Antibody mutations against a Bacillaceae threonine dehydratase

The surface this antibody Fv covers on threonine dehydratase from Bacillaceae is mostly helical, with a few loop residues, and mixes charged and nonpolar side chains.

Target sequence: MEYSLYKKDGKFPCDVTVDYENMVFTVRDSDTTGEVFNSASEVAEWIKQHWSVDQFQQPDDYYDLMKHLESSLQEEIKYE

Starting Fv: VH: QVQLQESGPGLVKPSQTLSLTCSFSGFSISNSDIYSGWIRQPSGKGLEWLAYITGLGTKYYNPSLKSRLTISKDTSKNQVSLKITSVTAADTAVYFCARSLSGGIDYWGQGTLVTVSS VL: DIQMTQSTSSLSASVGDRVTITCRASQRIDGFLAWYQQKPGKAVKLLIYYASRLQSGVPSRFSGSGSGTDYTLTISSLQQEDFATYFCQQDLSYPYTFGQGTKLEIK

Predicted structure:
């Protein structure tokens, strides 16, 4: 999955990528800096530590992102 | 079927090191999405989170206890261990091993009582 | 550290009642909250995660709600098997702290 969301004061979107087929787990913050991870759980933990729902123009985008991360993670574990 | 089983001493003397082991079955502790770790509960009191270790070996400790805690894993045995150094009566508790996914502890062990007594 | 407070330590109710248990965080936790059920002699059971998502295998009479710092667990029609101690936990940042628990007793 790929998901984009906008901070209230950000010039650029935040982008989150979770791709279990290619084992790609990345976050690009609104300042265009990027982070690479080894799992969707690490992505989720990083987001919890570095973002908050009140930073975003649409709070529902933040909650939808976290729900999509959980759904992707549950699907992957189901096939283990 | 996912199962978690704690093992450890029933009694530990003050100033000694408390060692606990959790055996996991039904999943691999090497899964990079899974957190494995420890929660404790003193008699008649609340729950206290102690530590997690990930499938990739990243460790998280309760800061109030960090200087005394060591979490480790043995992937070949599918086991996670916790050591608490310099124990006192305040470390008397039921110790639970735990599996966490997406921020929730979806599986808990039955718990094992450890008493610190002279 | 984020402190979790369950202001009610004990609550009495009858089978069939609608029961609400509350939990408050000392700072915003953005919906990163879980609810657990603890019974003597049984493993602790996850009921709710992300404040409102029902764990697989948990009866639909359980629901969670809240945002910011204030969260609730609701049992819409209490059953005999629901008498237990209920804990909330924040999972936003470590240490992942728990509330003190609310014991739900038969009236």

Everything said here about structures and binding comes from computed predictions, with nothing measured. Binder residues carry HC or LC for heavy or light chain and are numbered sequentially along each; unprefixed residues are the target's. Each mutant is made from and compared with the working design, the best so far.

Problem: Does predicted binding survive HC G103->L, in CDR-H3, intact?

Solution: Yes, and it improves greatly. Glycine only grazes K48, whereas leucine rests against E70. HC Y35 also gains contact with S41 and E45, although LC Y50 leaves E70. The added side chain probably fills space that glycine leaves empty. The mutation joins the working design.

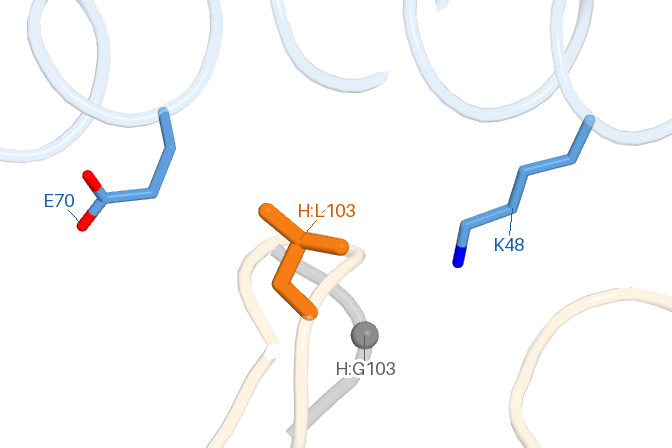
HC G103->L near K48 and E70, with the old residue gray, the new one orange and target residues blue. These views use one predicted model apiece and draw its polar contacts as dashes; the text follows the consensus of the predictions, so the two can differ.

Problem: Describe the change in predicted affinity resulting from LC D30->N, in CDR-L1.

Solution: Predicted affinity falls. Aspartate lies against V53 and hydrogen-bonds to its backbone, while asparagine merely brushes W51, S52 and V53. The two are similar in size, which suggests that the carboxylate matters. Aspartate stays.

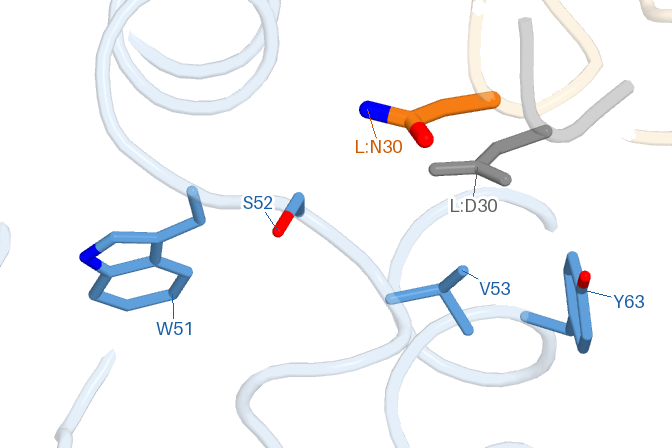
LC D30->N with target W51, S52, V53 and Y63.

Problem: Is the CDR-L2 mutant LC R53->Y expected to be a stronger binder than the working design, or a weaker one?

Solution: A much stronger one, as modelled. Arginine's salt bridge with E70 gives way to tyrosine packing against K67. Meanwhile, the HC S102 backbone gains a hydrogen bond to E70, and HC L101 reaches Q74. Removing a positive charge near K67 may contribute. Tyrosine is carried forward.

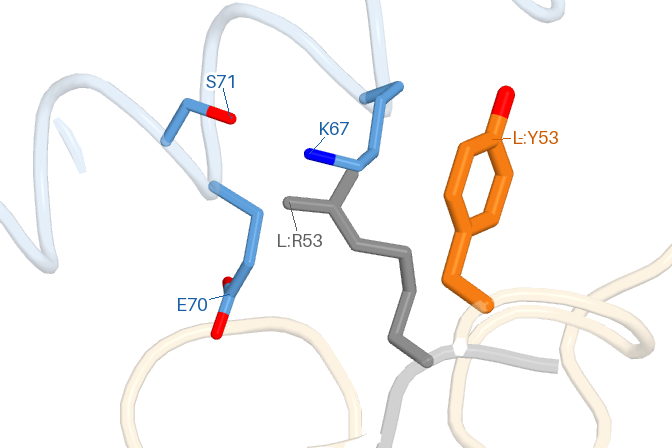
LC R53->Y with target K67, E70 and S71.

Problem: Would HC Y35->T, in CDR-H1, help or hurt the predicted interaction?

Solution: Neither, really. Tyrosine leans on S41, and threonine makes no lasting target contact. Small shifts nearby, including a backbone hydrogen bond from HC S32 to S41, may compensate. The working design keeps tyrosine.

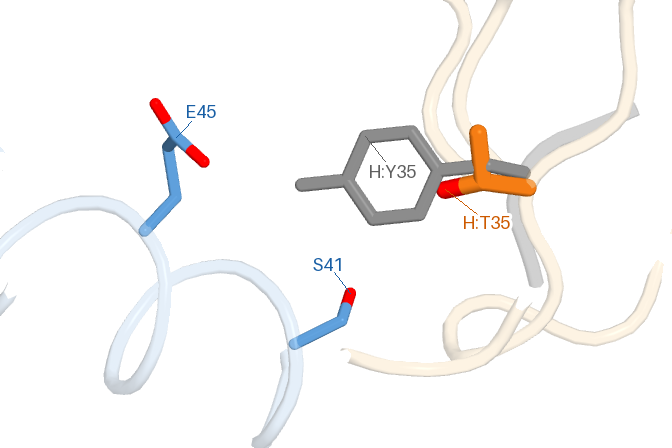
HC Y35->T with target S41 and E45.

Problem: Does modelled binding survive LC Y53->E intact?

Solution: Yes, intact. Glutamate lies along K67 as tyrosine does and adds a salt bridge to it, while LC Y49 loses contact with that lysine. An aromatic ring therefore seems unnecessary here. With no clear gain, tyrosine remains.

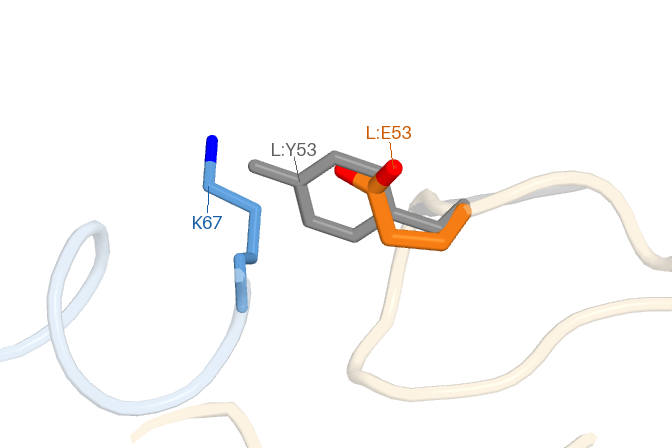
LC Y53->E with target K67.

Problem: Describe how predicted affinity responds to LC F32->Q, in CDR-L1.

Solution: Predicted affinity falls sharply. Phenylalanine nestles against K48, Y62 and M66, but glutamine retains only K48, and HC L101 also loses L73. A flexible polar amide is probably a poor substitute for a ring on this largely nonpolar patch. Phenylalanine stays.

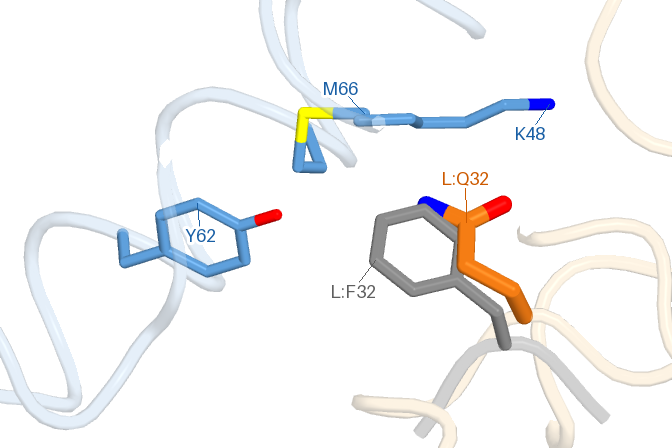
LC F32->Q with target K48, Y62 and M66.

Problem: Which better describes the CDR-H1 mutant HC N31->H: a stronger predicted binder than the working design, or a weaker one?

Solution: Neither; it is predicted to bind about equally. Asparagine hydrogen-bonds to E80, whereas histidine sits against I77, apparently an even trade. Asparagine is retained.

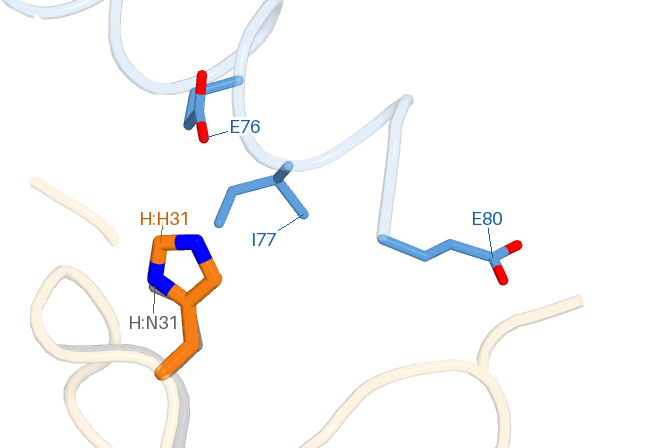
HC N31->H with target E76, I77 and E80.

Problem: Would LC D30->L help or hurt the computed interaction?

Solution: Hurt, and badly. Aspartate hydrogen-bonds to the V53 backbone, which a leucine side chain cannot do. However, the mutant cannot be placed reliably on the target, so there are no new contacts to confirm this explanation. It is set aside.

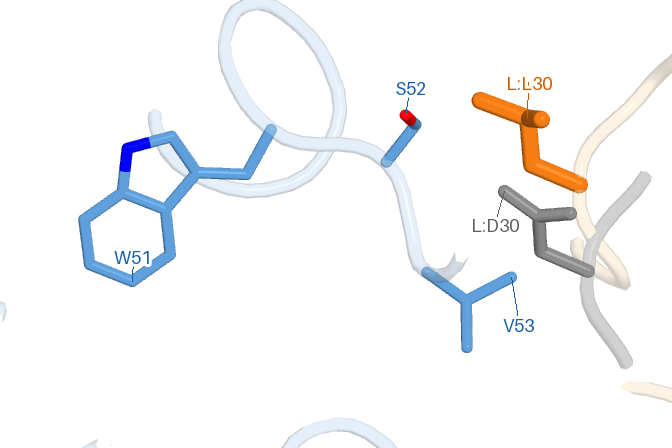
LC D30->L with target W51, S52 and V53.

Problem: Is binding expected to survive HC L103->R intact?

Solution: No, predicted binding weakens greatly. Leucine meets E70 through both packing and a backbone hydrogen bond. Arginine might seem a natural partner for glutamate, yet it yields no trustworthy model of the complex. Its length, or its charge near K48, could be responsible. Leucine stays.

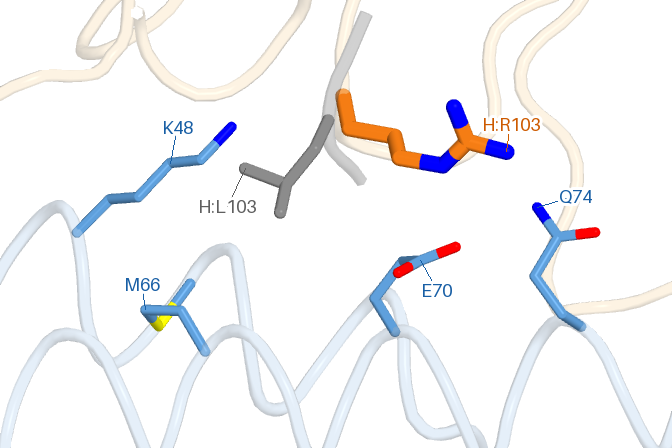
HC L103->R with target K48, M66, E70 and Q74.

Problem: Describe the change in predicted affinity resulting from HC D33->S, in CDR-H1.

Solution: Predicted affinity drops steeply. Aspartate hydrogen-bonds to Y20 and the backbones of A40 and S41, and touches L73. Serine keeps the bond from its own backbone to S41 and finds a new one to E76, but loses the rest. A short hydroxyl apparently cannot replace the carboxylate's network, and the mutation is dropped.

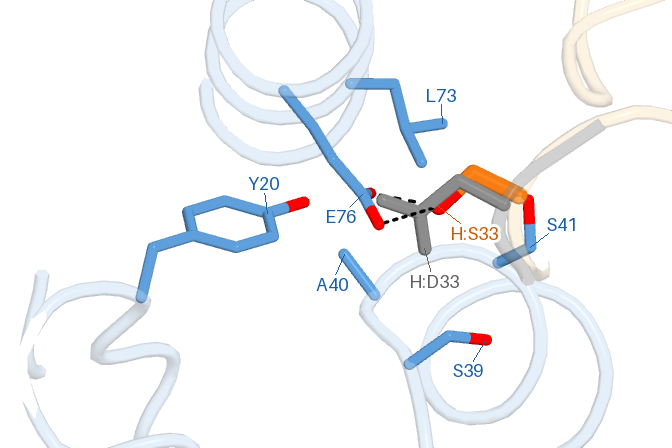
HC D33->S with target Y20, A40, S41, L73 and E76.

Problem: Is the CDR-H3 mutant HC S102->I a stronger predicted binder than the working design, or a weaker one?

Solution: A stronger predicted binder. Serine makes polar contacts with K48 and E70. Isoleucine keeps the backbone hydrogen bond to E70 and settles among A40, S41, A44, L69 and L73. Burying this mostly nonpolar patch probably explains the gain, perhaps aided by new hydrogen bonds from HC Y35 and LC Y94 to E45. Isoleucine enters the working design.

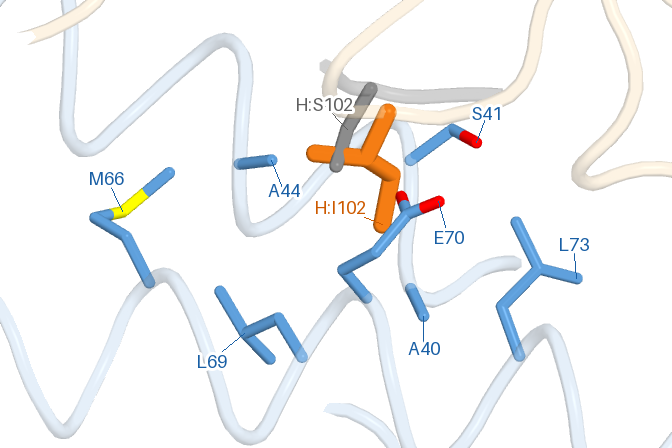
HC S102->I with target A40, S41, A44, L69, E70 and L73.

Problem: Would LC D91->N, in CDR-L3, help or hurt the modelled interaction?

Solution: Neither, really. Both residues hydrogen-bond to K48 through their backbone, which probably explains why the side chain's charge matters little. Aspartate remains.

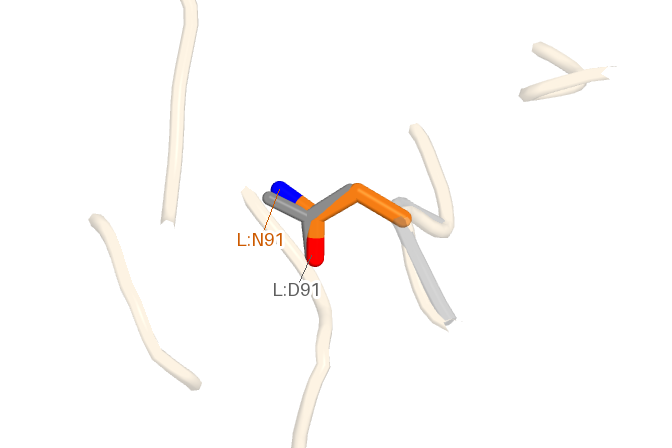
LC D91->N, with no target residue near enough to be drawn.

Problem: Does predicted binding survive HC S32->N, in CDR-H1, intact?

Solution: Yes, essentially unchanged. Serine only skims N38, S39 and S41, while asparagine hydrogen-bonds to the N38 backbone. That bond may do little more than replace one with water. Serine is kept.

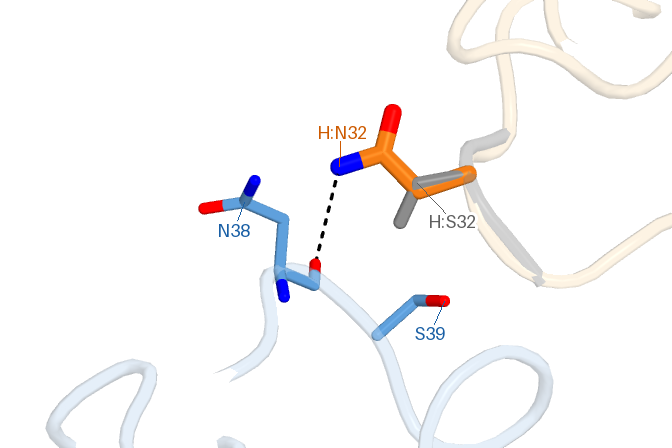
HC S32->N with target N38 and S39.

Problem: Describe what HC D33->W does to predicted affinity.

Solution: Predicted affinity falls a long way. Tryptophan presses against Y20, S39, L73 and E76, but forfeits aspartate's side-chain hydrogen bonds to Y20, S39, A40 and S41. Bulk seems unable to make up for these polar contacts. The working design is unchanged.

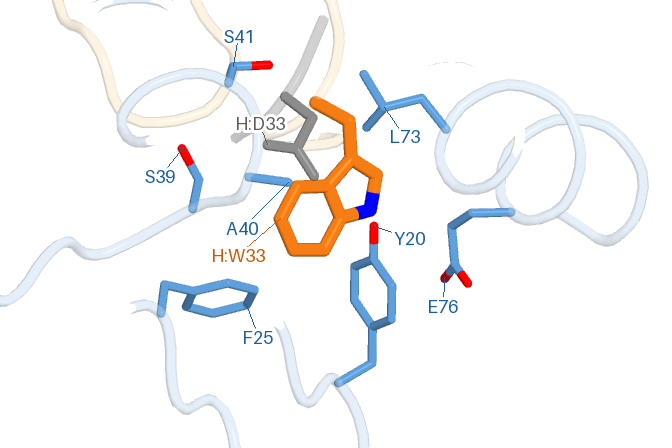
HC D33->W with target Y20, S39, A40, S41, L73 and E76.

Problem: Which better describes HC D33->A: a stronger predicted binder than the working design, or a weaker one?

Solution: A weaker one, as computed. Alanine touches L73 and I77 but makes none of aspartate's hydrogen bonds, again pointing to that network. The contacts do not clearly explain why it costs less than serine or tryptophan. Aspartate stays.

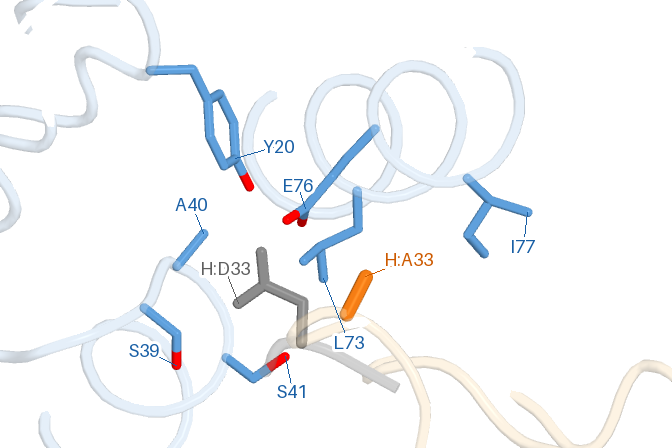
HC D33->A with target Y20, S39, A40, S41, L73 and I77.

Problem: Would HC I102->L help or hurt the predicted interaction?

Solution: Neither, really. Leucine loses A40 but still meets S41, A44, L69 and L73 and keeps the backbone bond to E70. The patch appears to accept either branched shape. Isoleucine is retained.

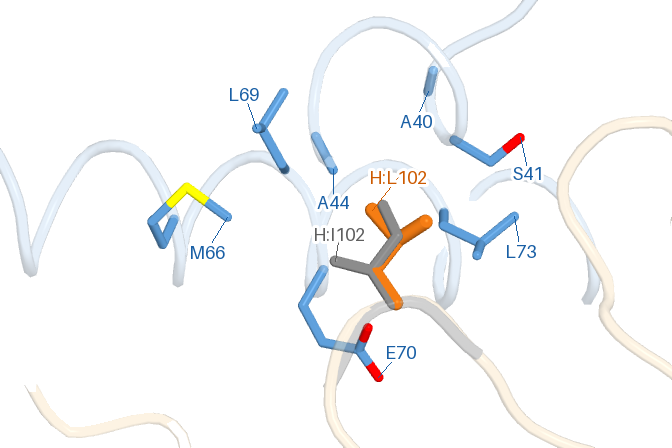
HC I102->L with target A40, S41, A44, L69, E70 and L73.

The best design overall combines HC G103->L, LC R53->Y and HC S102->I. It is predicted to bind far better than the start, with a confidently modelled interface.

Final Fv: VH: QVQLQESGPGLVKPSQTLSLTCSFSGFSISNSDIYSGWIRQPSGKGLEWLAYITGLGTKYYNPSLKSRLTISKDTSKNQVSLKITSVTAADTAVYFCARSLILGIDYWGQGTLVTVSS VL: DIQMTQSTSSLSASVGDRVTITCRASQRIDGFLAWYQQKPGKAVKLLIYYASYLQSGVPSRFSGSGSGTDYTLTISSLQQEDFATYFCQQDLSYPYTFGQGTKLEIK

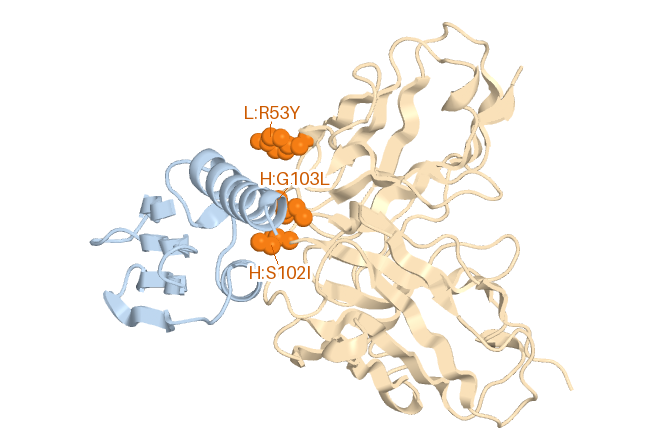
The final complex, with the target pale blue, the binder pale orange and side chains that differ from the start as orange spheres.

Against this target, the predictions favor nonpolar packing supported by specific polar contacts. They prefer isoleucine or leucine at HC 102 against A44, L69 and L73, leucine at HC 103 beside E70, and phenylalanine at LC 32 against K48, Y62 and M66. Aspartate is favored at HC 33, bonding to Y20 and S39 through S41, and at LC 30 beside V53. At LC 53, tyrosine or glutamate suits K67.

The predictions disfavor arginine at HC 103 or LC 53, glycine at HC 103, serine at HC 102, glutamine at LC 32, and every tested replacement of HC D33 or LC D30. HC 31, HC 32, HC 35 and LC 91 each tolerate the one alternative tried, with no clear gain in predicted binding.